# Tuning a nanobody against an archaeal RNase P protein

The target is ribonuclease P protein component 2 from a Candidatus Aenigmatarchaeota archaeon: MAEEKRPKPLPPSLRGRRRYLAFHVISEEKVLLQDLINTIWHSFLNFLGETGTSKAEIRIIKDTYDEKRQMGIIRCSHESVEGVRAALALIQRTGDTKVVFRVLGISGSIKATKIKFFGESRLTEFTR

The starting binder is a nanobody: QVQLQESGGGLVQPGGSLRLSCAASGFTEFLLYYGWFRQAPGKEREFVAASLTVTGKTNYADSVKGRFTISTDNAKNTVYLQMNSLNSGDTAVYYCAAVGHFTLRYSLPETWEYWGQGTQVTVSS

Predicted starting complex, target first:
């Protein structure tokens, strides 16, 4: 029996289990963003396996990436936060460049993550 | 504007070959999978092939294994589907798709976030 394929959004209460992890890449030389993304995904797959990576519901947020500071945001499921942190901590190189991933913090939304860890202006919280 | 644009469809005789192309543009997020789906009249959209961009791993529906090959050309931001040994069962509209997260459920259309408009493939007889 072919299954019925119906893309349905989950209720808000079920979708509230997302977490946003702010990371900072420390390196002697600038790392190309695509190389960094490939390195991150390889670490997730090696450490968490395919099943763990799928369950983690990982999304790497492109439009919040700050190239000058090499800071970005990864979304994952609440249950997978510690696995994602560990996978990032295991990364030692991107190509020939030594890197260190430092987790700056974790929050429940992109907005909160930017305010707490990227230095976004608090004035934007009062306007819309 | 995010866009996937298919091309290369057409009419072909049984046993023939076609190569579908899908040009990707306007994306502001990192895409982790490209895929191909197809839909024949009166049927549900079905999985054909997927490619995991960061590893190059490919997956195929059983009905097309050995006959179809998914590939990418990073210089052209293009995904391809080489279709060989075509038969009447391959007649369908073929859709290019993409998604920015990892999933083991790549065979399910609802896991895919971006879709092209489709290109018709007709195997005559």
């Amino acid at each position: 029996m072919a299954e019925e394929k119906r893309p349905k959004p989950l209720p808000p209460s079920l979708r509230g289990r997302r977490r946003y992890l702010a990371f900072h890449v420390i390196s002697e030389e600038k790392v190309l963003l695509q190389d960094l993304i490939n390195t991150i995904w390889h670490s997730f797959l090696n450490f968490l396996g395919e099943t763990g990576t799928s369950k983690a519901e990982i999304r790497i947020i492109k439009d919040t990436y700050d190239e000058k500071r090499q800071m970005g945001i990864i979304r994952c499921s609440h249950e997978s936060v510690e696995g994602v942190r560990a996978a990032l901590a295991l990364i030692q190189r991107t190509g020939d460049t030594k890197v260190v991933f430092r987790v700056l913090g974790i929050s429940g939304s992109i907005k909160a993550t930017k305010i707490k860890f990227f230095g976004e202006s608090r004035l934007t919280e009062f306007t819309r | 504007q995010v866009q996937l644009q298919e091309s290369g469809g057409g009419l072909v005789q049984p046993g023939g070959s076609l190569r579908l192309s899908c040009a990707a543009s306007g994306f502001t997020e990192f895409l982790l999978y490209y895929g191909w789906f197809r839909q024949a009249p009166g049927k549900e959209r079905e999985f054909v092939a997927a490619s995991l961009t960061v590893t190059g791993k490919t997956n195929y529906a059983d009905s097309v294994k050995g006959r179809f090959t998914i590939s990418t050309d990073n210089a052209k931001n293009t995904v391809y589907l080489q279709m060989n040994s075509l038969n009447s069962g391959d007649t369908a509209v073929y859709y290019c798709a993409a998604v920015g997260h990892f999933t083991l459920r790549y065979s399910l259309p609802e896991t895919w976030e971006y879709w092209g408009q489709g290109t018709q493939v007709t195997v005559s007889s």

The site combines a helical surface (target L33, Q34, I37, N38, W41, H42, L45, E50, T53 and S54) with a loop running from I58 to D63. All three of the nanobody's binding loops, CDR1 to CDR3, reach it. Numbering is sequential along each chain, not by an antibody scheme.

Every structure and outcome here is a computed prediction, not an assay result. Each mutant is built on, and compared with, the best design so far: the incumbent.

## 1. L32->Q/L104->F

Here L32->Q/L104->F sharply lowers predicted binding. In the starting binder, L32 of CDR1 rests against target W41, and L104 of CDR3 against target E50. The mutant has no reliable placement. Polar glutamine may be a poor partner for tryptophan, but the swaps can't be judged separately.

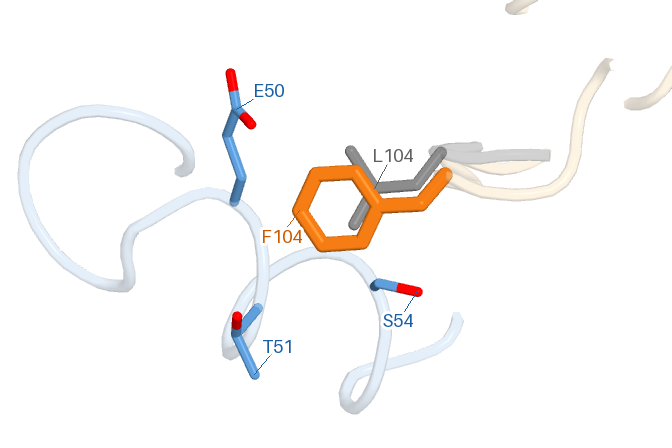
L104->F near target E50, T51 and S54, with the old side chain gray, the new one orange and target residues blue. The close-ups each come from a single predicted structure, whose polar contacts are dashed; the text counts only contacts that most of the models share.

## 2. F102->K

For F102->K, we'd expect much weaker binding than the incumbent's. The CDR3 phenylalanine covers target L45, E50, T53 and S54, whereas lysine leaves the pose uncertain. A positive charge near E50 looks attractive, but apparently can't replace a broad ring.

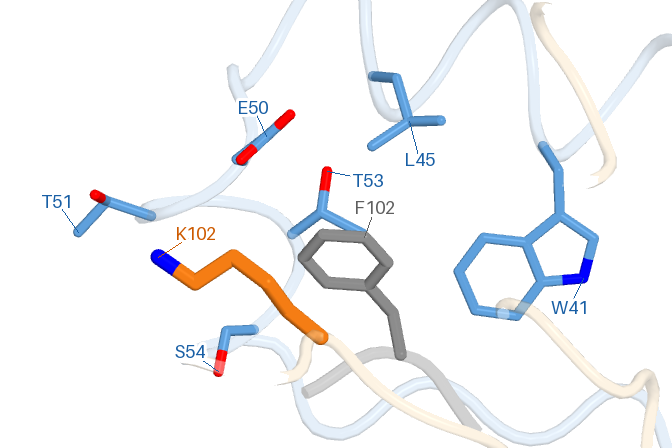
F102->K beside target W41, L45, E50, T53 and S54.

## 3. F102->Y

The predicted outcome of F102->Y is a gain in binding. Tyrosine covers the same patch and adds a hydrogen bond to target E50. Its hydroxyl plausibly serves the acid while its ring preserves the fit. This mutant becomes the incumbent.

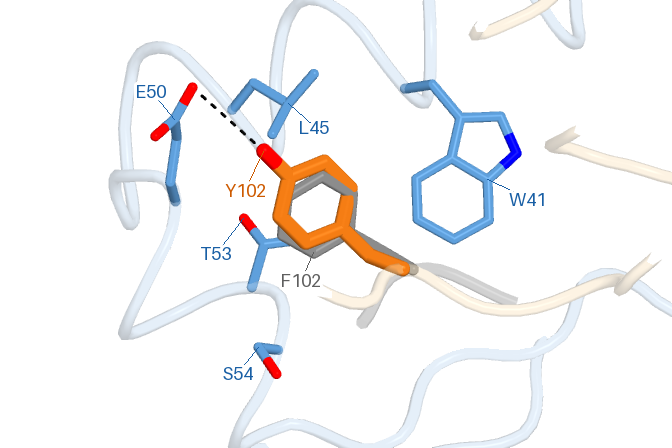
F102->Y among target W41, L45, E50, T53 and S54.

## 4. L32->I/T55->D/Y102->A

When modelled, L32->I/T55->D/Y102->A hurts binding badly. Binder I32 still meets target W41, and D55 in CDR2 stays peripheral. A102 touches target W41 and L45 but gives up E50, T53 and S54.

Binder H101 picks up target W41 and binder T103 hydrogen-bonds to target E50, while binder T28 loses a backbone bond to target D63. The missing ring is a likely culprit, though it isn't isolated.

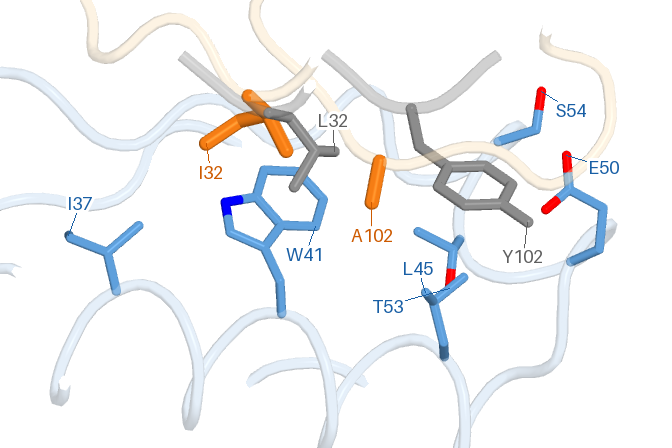
Y102->A and L32->I with target I37, W41, L45 and E50.

## 5. E29->F/T55->G/H101->Y

Here E29->F/T55->G/H101->Y lowers predicted binding steeply. Binder E29, in CDR1, forms a salt bridge with target R59; phenylalanine lies against target L33, Q34 and I37 instead. Binder Y101 touches R59 without histidine's hydrogen bond, and G55 only grazes target H42.

Binder T28 also loses its backbone bonds to target K62 and D63. New contacts, including a salt bridge from binder K57 to target E50, apparently can't compensate.

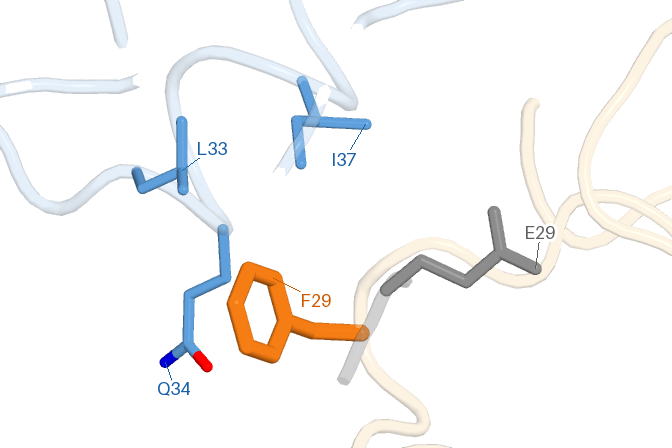
E29->F near target L33, Q34 and I37, with the old binder laid onto the new pose.

## 6. Y102->P/T103->I/L104->A

For Y102->P/T103->I/L104->A, we'd expect binding far below the incumbent's. No dependable pose emerges. Binder T103 and L104 only skim the target in the incumbent, so suspicion falls on replacing the well-seated tyrosine with proline, which also constrains the backbone.

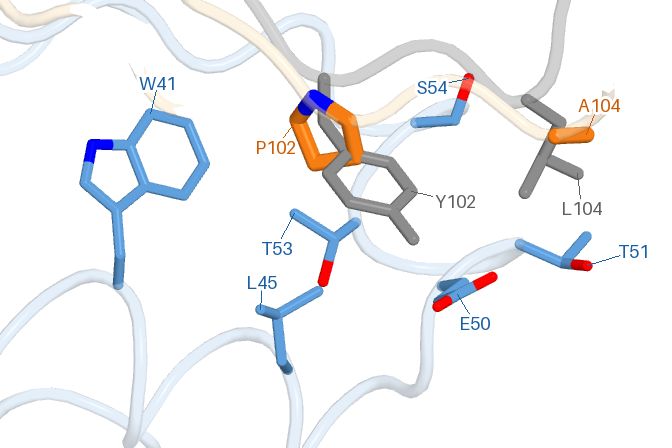
Y102->P and L104->A beside target W41, L45, E50, T53 and S54.

## 7. H101->Y

The predicted outcome of H101->Y is a loss of binding. Tyrosine still leans on target R59 but drops the hydrogen bond, and binder F30 loses touch with target I61. In this setting, the larger ring seems to loosen the hold on the target loop.

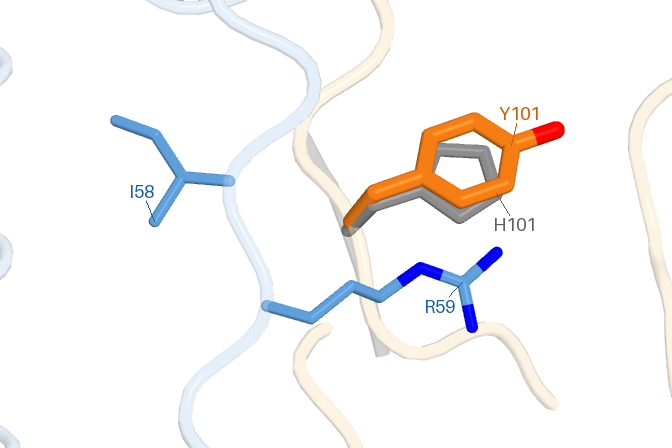
H101->Y next to target I58 and R59.

## 8. V54->N

In the model, V54->N hurts binding considerably. The CDR2 valine nestles against target N38 and W41. Asparagine keeps N38, with a backbone hydrogen bond, but loses W41. Nonpolar contact with the tryptophan appears to be worth more than added polarity.

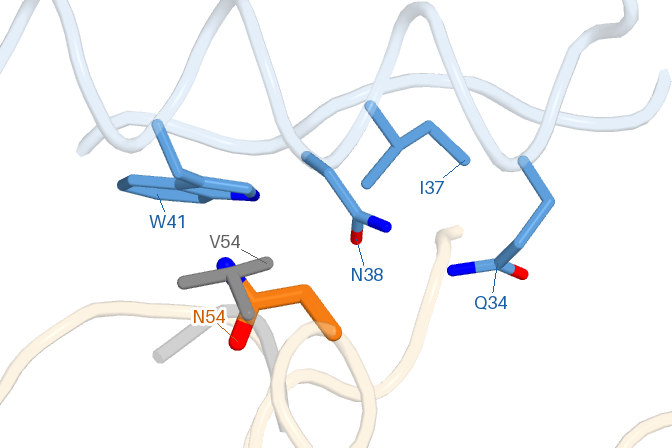
V54->N with target Q34, I37, N38 and W41.

## 9. T28->D/Y102->R

Here T28->D/Y102->R greatly lowers predicted binding. The mutant can't be placed with confidence. It alters both binder T28, whose backbone pairs with target K62 and D63, and the tyrosine over target L45. Aspartate might be repelled by D63, and arginine may fail as lysine did.

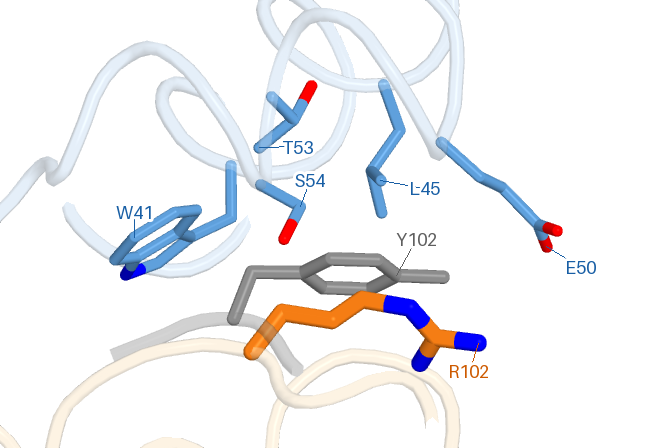
Y102->R near target W41, L45 and E50, with the mutant laid onto the earlier design's pose.

## 10. F27->V/L104->F

For F27->V/L104->F, we'd expect weaker binding than the incumbent's. Binder position 27 brushes target K62 either way, while position 104 keeps a faint contact with target T51 and loses one with E50. Such marginal changes don't explain the drop.

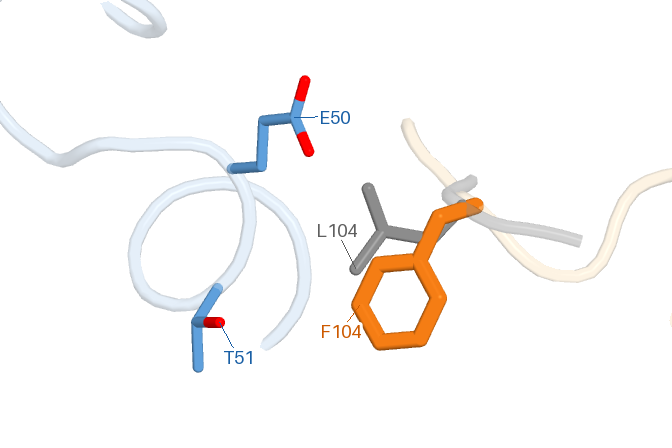
L104->F beside target E50 and T51.

## 11. T53->I/T55->S

The predicted outcome of T53->I/T55->S is a gain in binding. Both swaps are in the binder's CDR2. Isoleucine just reaches target Q34, where threonine had no consistent partner. Serine stays lightly against target H42 and lets go of L45.

These faint contacts don't account for the gain, and neither swap can take the credit alone. Both carry forward with Y102 in the new incumbent.

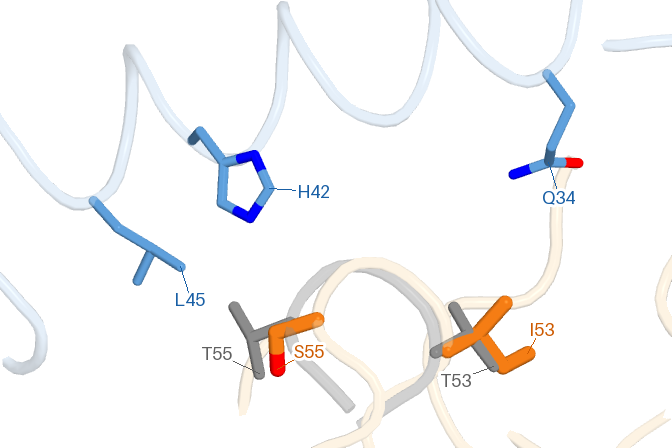
T55->S and T53->I with target Q34, H42 and L45.

## 12. E29->F/H101->Y

When modelled, E29->F/H101->Y hurts binding severely. Binder F29 abandons target R59 for L33 and Q34, and binder Y101 lacks the hydrogen bond to R59. The pose shifts, again breaking binder T28's backbone bonds to the target loop. Mutant 5's pattern thus recurs without glycine at binder position 55.

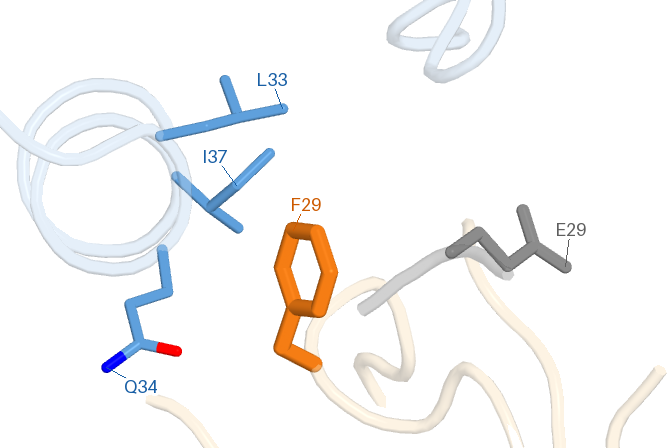
E29->F near target L33, Q34 and I37, with the old binder laid onto the new pose.

## 13. S55->F/L104->G

Here S55->F/L104->G lowers predicted binding. Phenylalanine turns a glancing contact with target H42 into real packing against H42 and L45, while glycine gives up leucine's contact with target E50. The cost could come from that loss, a floppier CDR3 or the bulky ring itself.

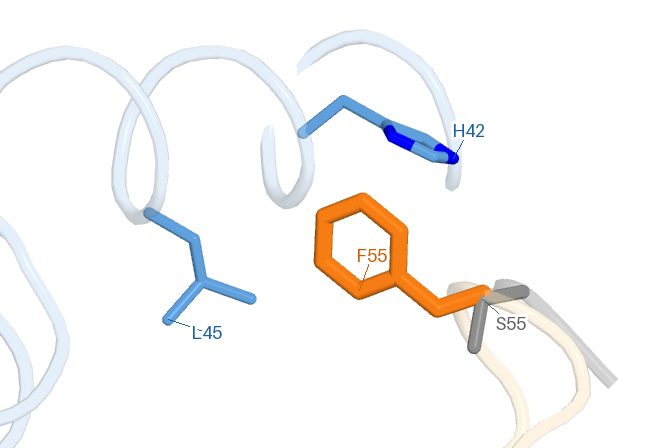
S55->F beside target H42 and L45.

## 14. E29->F

For E29->F, we'd expect much weaker binding than the incumbent's. The salt bridge to target R59 gives way to contact with target Q34. The binder shifts and its T28 parts from target K62 and D63, despite new contacts around target W41, E50 and S54.

This swap alone reproduces the damage in mutants 5 and 12, suggesting that the glutamate holds CDR1 in register with the target loop.

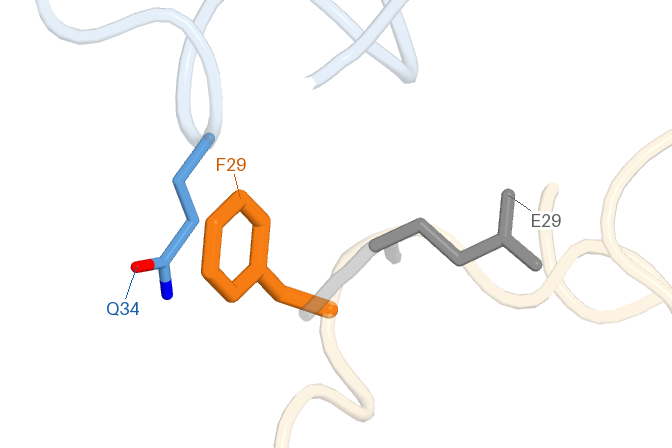
E29->F near target Q34, with the old binder laid onto the new pose.

## 15. L52->F

The predicted outcome of L52->F is no real change in binding. The CDR2 leucine has no lasting contact, whereas phenylalanine reaches target L45, and binder V54 picks up target H42. The extra packing looks sensible but brings no clear benefit, so the incumbent stays.

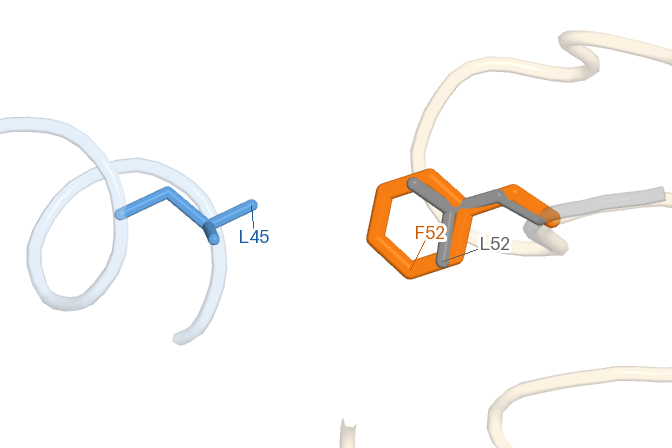
L52->F next to target L45.

## 16. L52->F/G100->A/H101->Y

In the model, L52->F/G100->A/H101->Y helps binding. Binder F52 again meets target L45, and binder V54 gains target H42. In CDR3, A100 skims target I58 and R59, losing glycine's light touch on W41, while Y101 lies against R59 without a hydrogen bond.

L52->F alone was neutral, and H101->Y alone was harmful in an earlier incumbent. Alanine may stiffen the loop in a way that suits tyrosine, but it is never tried by itself. All three swaps enter the new incumbent.

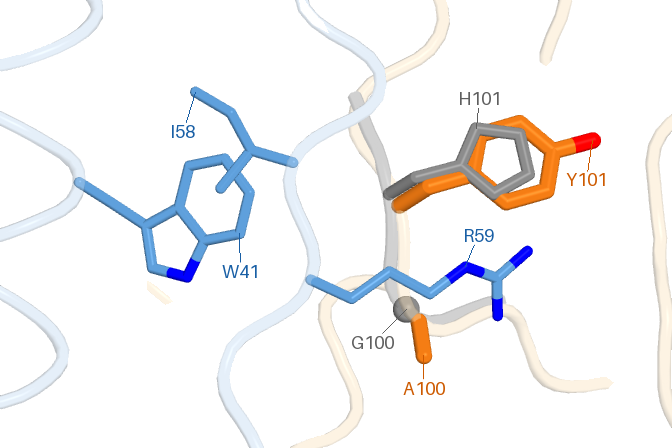
H101->Y and G100->A with target W41, I58 and R59.

## 17. F30->G/L104->H

Here F30->G/L104->H drastically lowers predicted binding. No trustworthy pose remains. In the incumbent, binder F30 sits among target L33, I37, I60, I61 and K62, with a backbone bond to I60. Stripping that ring from a largely hydrophobic patch probably matters more than changing L104 beside target E50, though the two aren't separated.

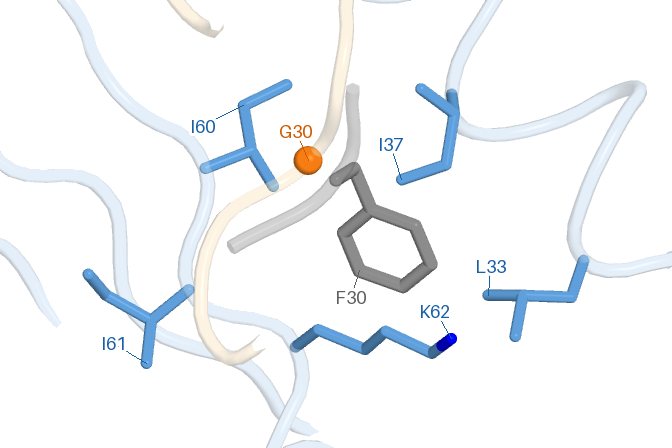
F30->G near target L33, I37, I60, I61 and K62, with the mutant laid onto the earlier design's pose.

## What this target wants

The best design overall is mutant 16, which carries L52->F/T53->I/T55->S/G100->A/H101->Y/F102->Y. It has a confidently modelled interface and is predicted to bind far better than the start.

Its sequence is: QVQLQESGGGLVQPGGSLRLSCAASGFTEFLLYYGWFRQAPGKEREFVAASFIVSGKTNYADSVKGRFTISTDNAKNTVYLQMNSLNSGDTAVYYCAAVAYYTLRYSLPETWEYWGQGTQVTVSS

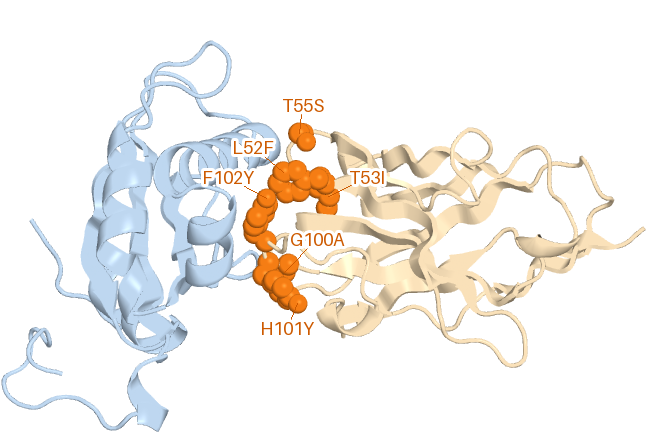
The whole final complex, with the target pale blue, the binder pale orange and side chains that differ from the start as orange spheres.

Along the target loop, the predictions favor an acid at binder position 29, joining binder E113 in salt bridges to target R59. They also favor keeping binder T28's backbone paired with target K62 and D63, and a large hydrophobic ring at binder position 30.

On the helices, they favor nonpolar side chains at binder positions 32 and 54 against target W41, and an aromatic at 102 over target L45, E50, T53 and S54. Tyrosine does best among those tried there, although its hydrogen bond to E50 is not evident in the final model. Binder I53 with S55, and F52 with A100 and Y101, are supported only as groups.

The predictions argue against trading binder E29 for a ring, making V54 polar, or putting small or positively charged residues at 102. Binder L104 is safest left alone, though it only ever changes alongside other swaps. Above all, they disfavor buying new contacts at the expense of the grip on the target loop.